# Design review: a minibinder for a HypC/HybG/HupF family chaperone

The target was a HypC/HybG/HupF family hydrogenase formation chaperone.

Target sequence: MCLMVPGKIIAIKGDKATVDYDVEKRTATLVEKKFKIGDYVLVQGGFVIQKVSDVEAKESLELYKKAVA

Starting binder sequence: SREEVLADLRRELEIGRHNPDFRRIFEEMIRDVERARSQREMIDIGRRGMQEFARRSGGRFRIVEVPPDPNGNLPDFFIRPVPQ

Predicted complex (target, then binder):
Amino acid sequence: MCLMVPGKIIAIKGDKATVDYDVEKRTATLVEKKFKIGDYVLVQGGFVIQKVSDVEAKESLELYKKAVA
Amino acid sequence: SREEVLADLRRELEIGRHNPDFRRIFEEMIRDVERARSQREMIDIGRRGMQEFARRSGGRFRIVEVPPDPNGNLPDFFIRPVPQ
């Protein structure tokens, strides 16, 4: 139970994606084929669950940075 | 589990501990989760804490609940811009 931020898929190998969160990178599992390198996504329980538009992802990341500063 | 919830909240607290509102709200959530008697109580604690954090922002952002995944029992929360 956490405060999620979008991360960017920077690599895909099999059913595993490397998701970049600026401060760290995490591995998440892809259950669908619709996700591509460059997509911003939400990850829950180790799985990629949805895409977020580039515009909203950047805004949400900015809001998160201010909220934690 | 409670242990996983506490680990998540403590990680967030460490990230945001320099913001007084963030720190106070997450410290309170941690204390309440430590005493929670059910998963429902932990979910309620999280919802109230995130709503309070959004309220203290003066409407600069909102927090949306993300339902539990098939493997989990607990929701997560997503920070979003306020719609135009």

All structures and binding outcomes described here were computed, not measured in experiments.

## Step 1: F77Y

The replacement F77Y, in the binder's second strand, was predicted to weaken binding sharply relative to the starting design. Phe77 had rested against target Met1 and formed backbone hydrogen bonds with target Cys2 and Met4. Tyrosine added only a hydroxyl, yet the variant could not be placed reliably on the target, a loss the contacts did not explain.

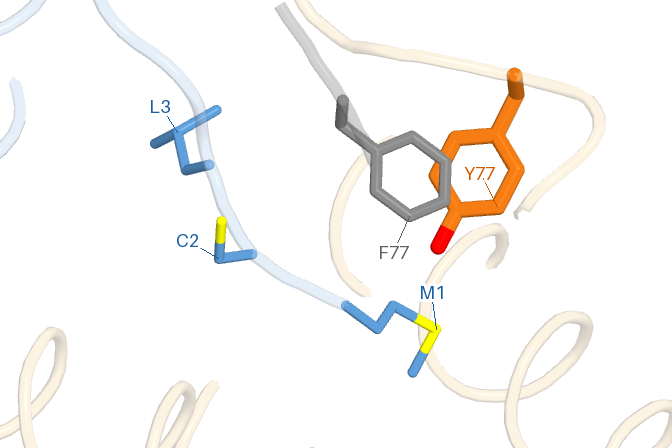
F77Y overlaid on the earlier pose, with the old side chain gray, the new one orange, and target Met1, Cys2 and Leu3 blue. In every panel, a dashed line is a polar contact in that particular model; the text goes by what most predictions agree on, which may be fewer bonds.

## Step 2: F22Y and P68H

With F22Y and P68H, the starting design became a far poorer predicted binder. Phe22, in the binder's second helix, had packed against target Val68, while loop residue Pro68 only grazed target Gln44. No dependable complex emerged. A hydroxyl at a nonpolar contact or a loop loosened by losing proline could have been responsible.

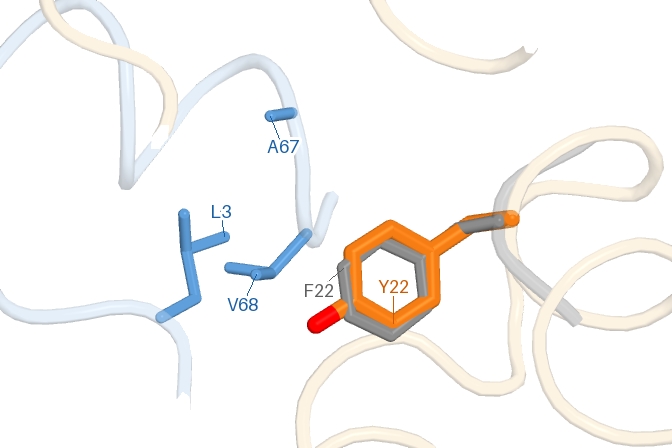
F22Y overlaid on the earlier pose, near target Leu3, Ala67 and Val68.

## Step 3: E12R, M50F and F77Y

Together, E12R, M50F and F77Y were predicted to boost binding greatly over the starting design. In the binder's first helix, Glu12 had hydrogen-bonded to target Tyr64. The longer, positive Arg12 kept that bond, formed a salt bridge with target Glu24, and reached target Leu3, packing against it and hydrogen-bonding to its backbone. Nearby, binder Arg11 gained a salt bridge to target Glu24 and contact with target Arg26, and binder Asp8 traded its contacts with target Met1 for a salt bridge to Arg26.

Phe50, in the binder's third helix, lay against target Leu3 as methionine had, and Tyr77 kept the contacts of Phe77. The new polar network was a plausible source of the gain, although no replacement could be credited alone. F77Y, damaging by itself, was tolerated in this company. All three were carried forward in the best design so far.

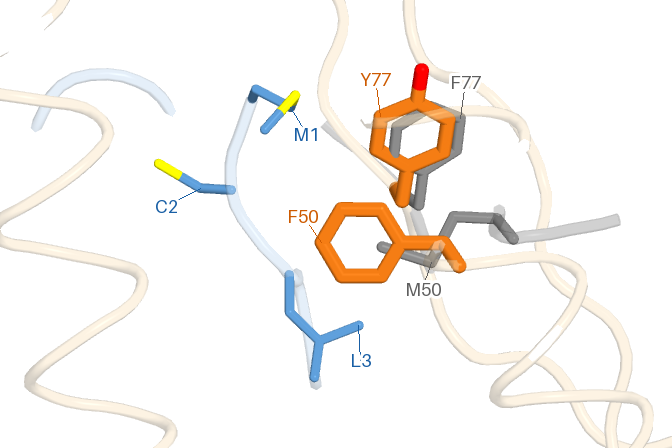
F77Y and M50F beside target Met1, Cys2 and Leu3.

## Step 4: I63L, D76E and F78K

The combination of I63L, D76E and F78K was predicted to bind far worse than the best design so far. In the binder's second strand, Asp76 had hydrogen-bonded to target Gln44 and the backbone of Met1 and Cys2, while Phe78 covered target Met4, Pro6 and Leu42. Ile63, in the first strand, only brushed target Leu3. The variant had no convincing bound arrangement, perhaps because lysine brought charge to a hydrophobic patch or the longer glutamate misaligned the hydrogen bonds.

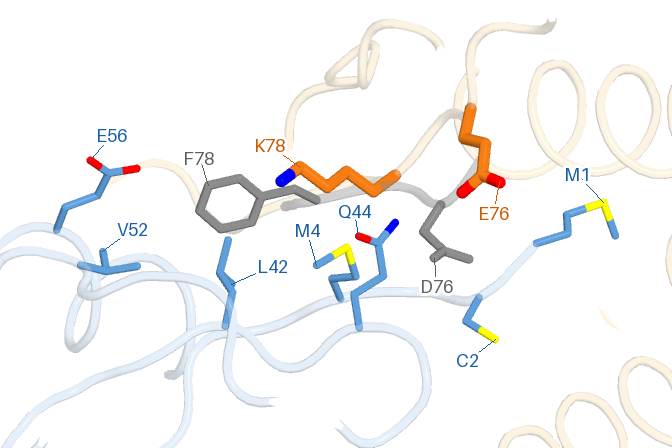
F78K and D76E overlaid on the earlier pose, with target residues including Met1, Cys2, Met4, Leu42 and Gln44.

## Step 5: F22K

On its own, F22K was predicted to diminish binding severely. The binder lost the ring that had met target Val68, and its placement became uncertain. A flexible, charged lysine was probably a poor partner for that nonpolar side chain.

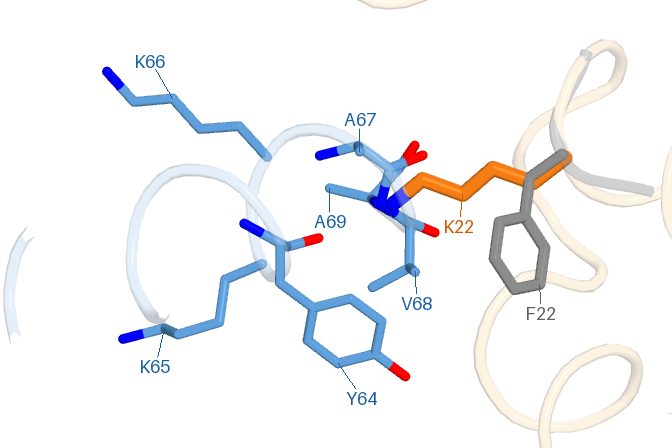
F22K overlaid on the earlier pose, alongside target residues Tyr64 to Ala69.

## Step 6: D8E, I15L and F22W

Introducing D8E, I15L and F22W gave a much poorer predicted binder. In the binder's first helix, Glu8 preserved the contact with target Cys2 and the salt bridge to Arg26, but Leu15 touched only target Glu24, where isoleucine had also reached Val23 and Val68. Binder Trp22 extended beyond target Val68 to Leu3, Tyr64 and Ala67.

Elsewhere, binder Asn19 lost its contacts with target Val68 and Ala69, binder Pro75 lost a backbone hydrogen bond with target Met1, and binder Arg12 came close to the like-charged target Arg26. The larger ring's extra contacts apparently did not offset these disturbances.

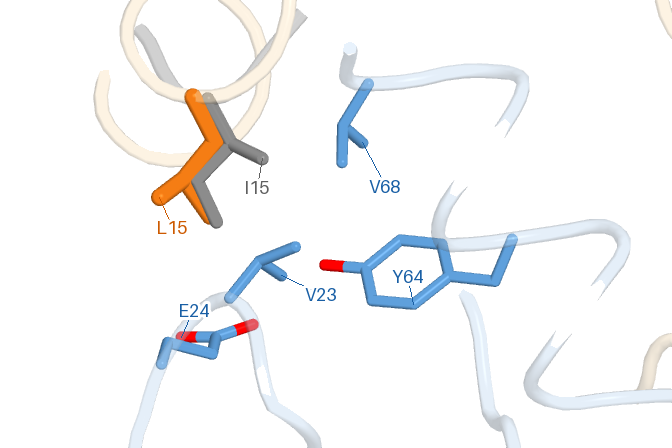
I15L among target Val23, Glu24, Tyr64 and Val68.

## Step 7: R80E

The charge reversal R80E was predicted to weaken binding greatly. Arg80, in the binder's second strand, had formed a salt bridge with target Glu56. The variant's binding mode was unresolved, but setting one acid opposite another likely turned attraction into repulsion.

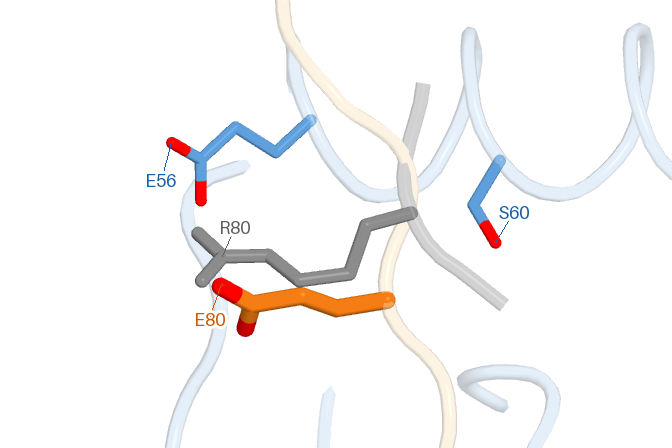
R80E with target Glu56 and Ser60.

## Step 8: Y77R

A variant carrying Y77R was predicted to bind far worse. Binder Tyr77 had leaned on target Met1 while its backbone paired with Cys2 and Met4. Arginine could in principle make the same backbone bonds, so the lack of a reliable complex suggested that the side chain mattered too.

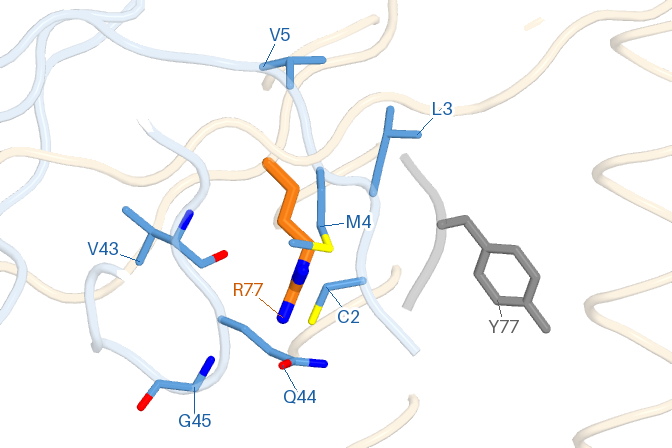
Y77R overlaid on the earlier pose, near target Cys2 to Val5 and Val43 to Gly45.

## Step 9: V66A

V66A, in the binder's first strand, made a far poorer predicted binder. Val66 had packed against target Met4, whereas alanine made no consistent target contact. Packing also disappeared between binder Arg12 and target Leu3, and between binder Asn19 and target Val68. Although binder Arg60 no longer sat near the like-charged target Lys66, the small hydrophobic contact seemed to matter more, perhaps by helping to seat the binder.

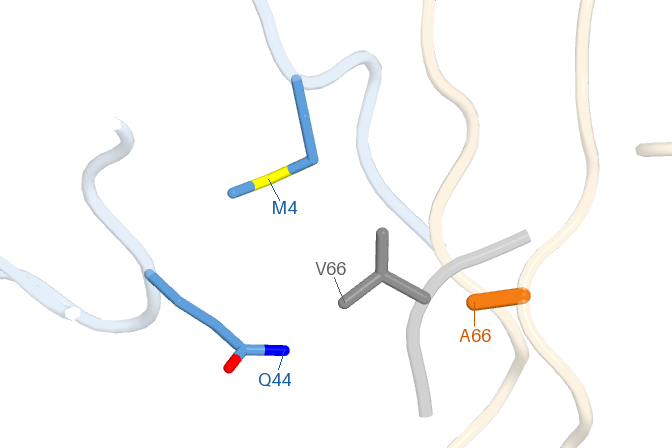
V66A beside target Met4 and Gln44.

## Step 10: R12D, L74G and F78M

R12D, L74G and F78M were jointly predicted to diminish binding heavily. Binder Arg12 had engaged target Leu3, Glu24 and Tyr64, loop residue Leu74 had touched target Met1, and Phe78 had covered target Met4, Pro6 and Leu42. No trustworthy pose remained. Aspartate may have repelled Glu24, and glycine removed a packing side chain, but their effects could not be separated from that of F78M.

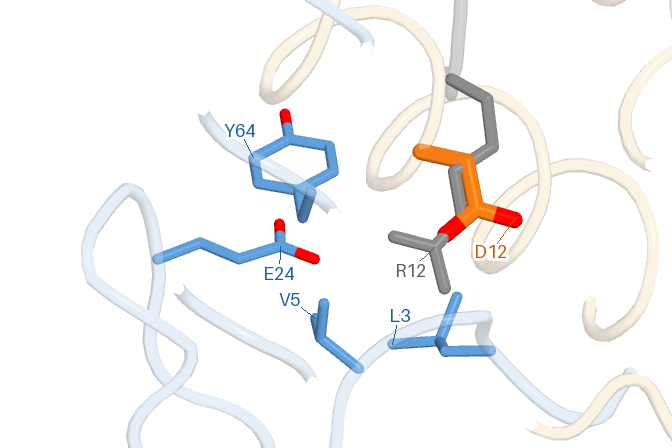
R12D with target Leu3, Val5, Glu24 and Tyr64.

## Step 11: I63R

With I63R, the design was predicted to bind much worse. Binder Ile63 had made only marginal contact with target Leu3, so the interface did not explain why the variant lacked a settled position. Arginine may have disrupted the binder's own packing.

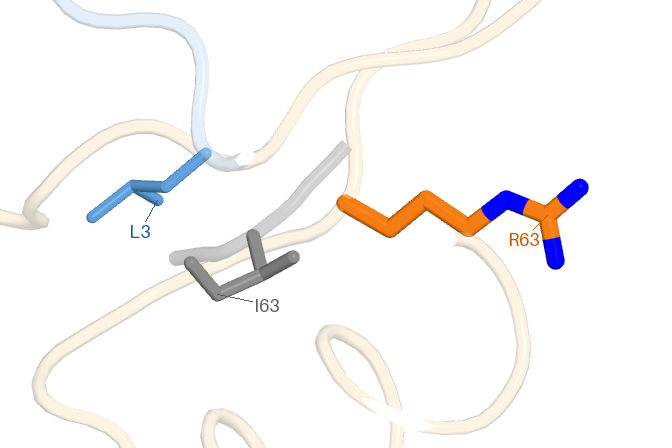
I63R near target Leu3.

## Step 12: F61L

F61L, in the binder's first strand, was predicted to strengthen binding. Phe61 had contacted Leu63 and Ala67 on the target's helix, and leucine retained only Leu63. Binder Phe53 gained contact with target Tyr64, while binder Asn19 and Phe78 lost their packing against target Val68 and Met4, respectively. The smaller hydrophobic residue may have let its neighbors fit the helix better. This became the best design so far.

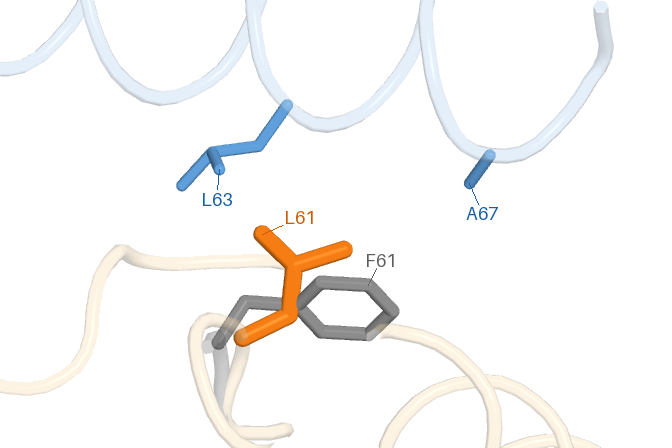
F61L beside target Leu63 and Ala67.

## Step 13: F78M

Tried alone, F78M yielded a far poorer predicted binder. Binder Phe78 had lain against target Pro6 and Leu42, and with methionine the complex was no longer well defined. Hydrophobicity alone seemed insufficient here, possibly because a flexible, unbranched chain fitted the patch poorly.

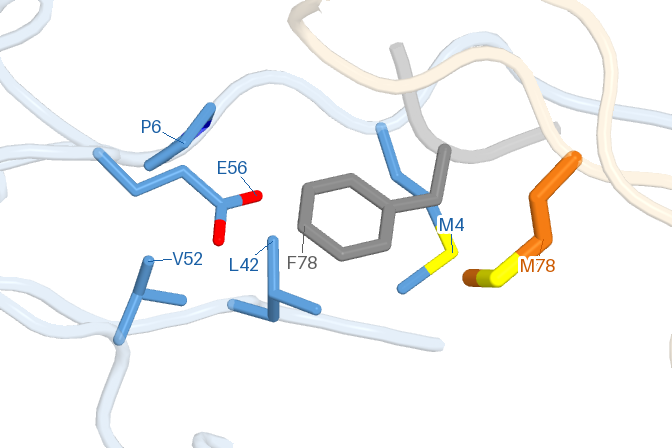
F78M overlaid on the earlier pose, with target Met4, Pro6, Leu42, Val52 and Glu56.

## Step 14: G46Q and Y77H

Pairing G46Q with Y77H was predicted to weaken binding drastically. Gly46, in the binder's third helix, had scarcely reached target Met1, and binder Tyr77 had paired with the backbone of target Cys2 and Met4. The variant could not be positioned with confidence. Glutamine might have crowded Met1, or the smaller, polar histidine might have supported the strand less well.

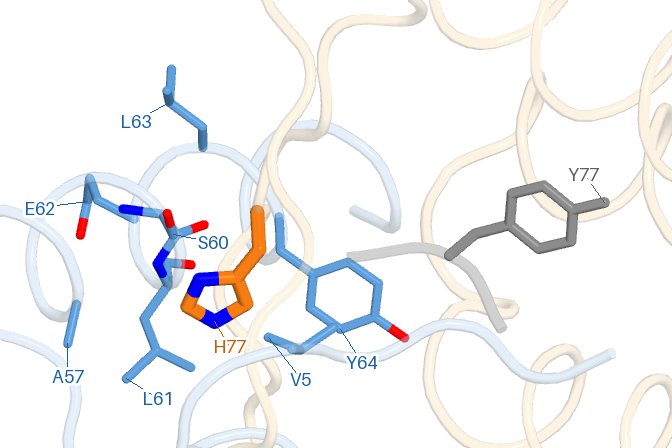
Y77H overlaid on the earlier pose, with target residues including Val5, Ser60 and Tyr64.

## Step 15: V5A and F78L

V5A and F78L together produced a better predicted binder. Ala5, in the binder's first helix, kept valine's contact with target Met1. Binder Leu78 packed against target Met4 and Leu42 instead of Pro6 and Leu42. Binder Asp8 also gained a hydrogen bond to the backbone of target Leu3, and binder Val33 met target Met1. Branched leucine may have fitted where methionine did not, though V5A could have contributed. Both replacements were carried forward.

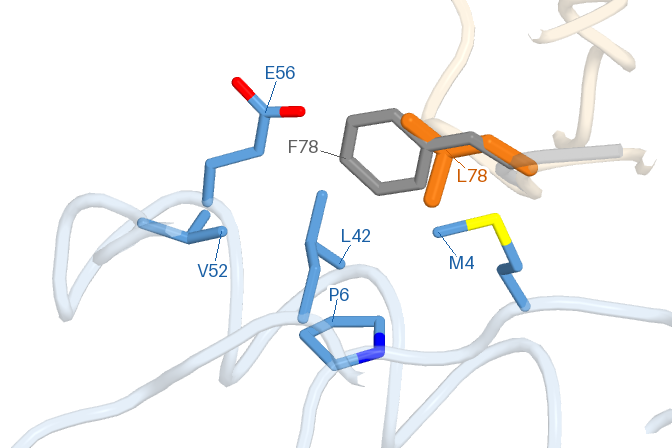
F78L among target Met4, Pro6, Leu42, Val52 and Glu56.

## Step 16: D69E

D69E left predicted binding essentially unchanged. Either acid in this binder loop rested against target Gln44, suggesting room for the extra methylene but no benefit from it. Asp69 was retained.

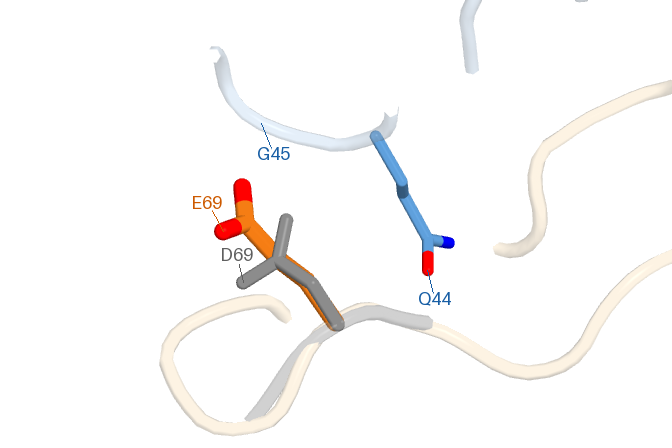
D69E next to target Gln44 and Gly45.

## The design with V5A, E12R, M50F, F61L, F77Y and F78L

The best design overall came from step 15. It was predicted to bind far better than the starting design, with a confidently modelled interface.

Final binder sequence: SREEALADLRRRLEIGRHNPDFRRIFEEMIRDVERARSQREMIDIGRRGFQEFARRSGGRLRIVEVPPDPNGNLPDYLIRPVPQ

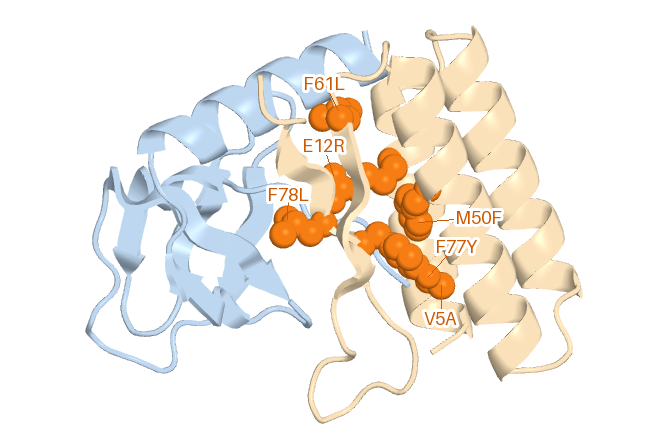
The whole final complex, with the target pale blue, the binder pale orange, and side chains that differ from the start as orange spheres.

## What the target wanted from a binder

The predictions favored a binder that gripped the target's first residues. Binder Pro75, Tyr77 and Ile79 paired with the backbone of target Met1, Cys2 and Met4, supported by hydrogen bonds from binder Asp76. Hydrophobic binder side chains surrounded this segment: valine at 66, phenylalanine at 50, a six-membered aromatic ring at 77, and leucine or phenylalanine at 78. Tyrosine at 77 was tolerated only alongside E12R and M50F.

Along the target's helix, the favored design used binder Ile15, Phe22, Phe53 and Leu61, with leucine preferred to phenylalanine at 61. Binder arginines at 11 and 12 complemented target Glu24, and another at 80 met target Glu56.

The predictions argued against an acid at binder position 80, lysine at 22, arginine at 63 or 77, alanine at 66 and methionine at 78. Overall, they favored complementary charges and closely fitting nonpolar side chains over added bulk.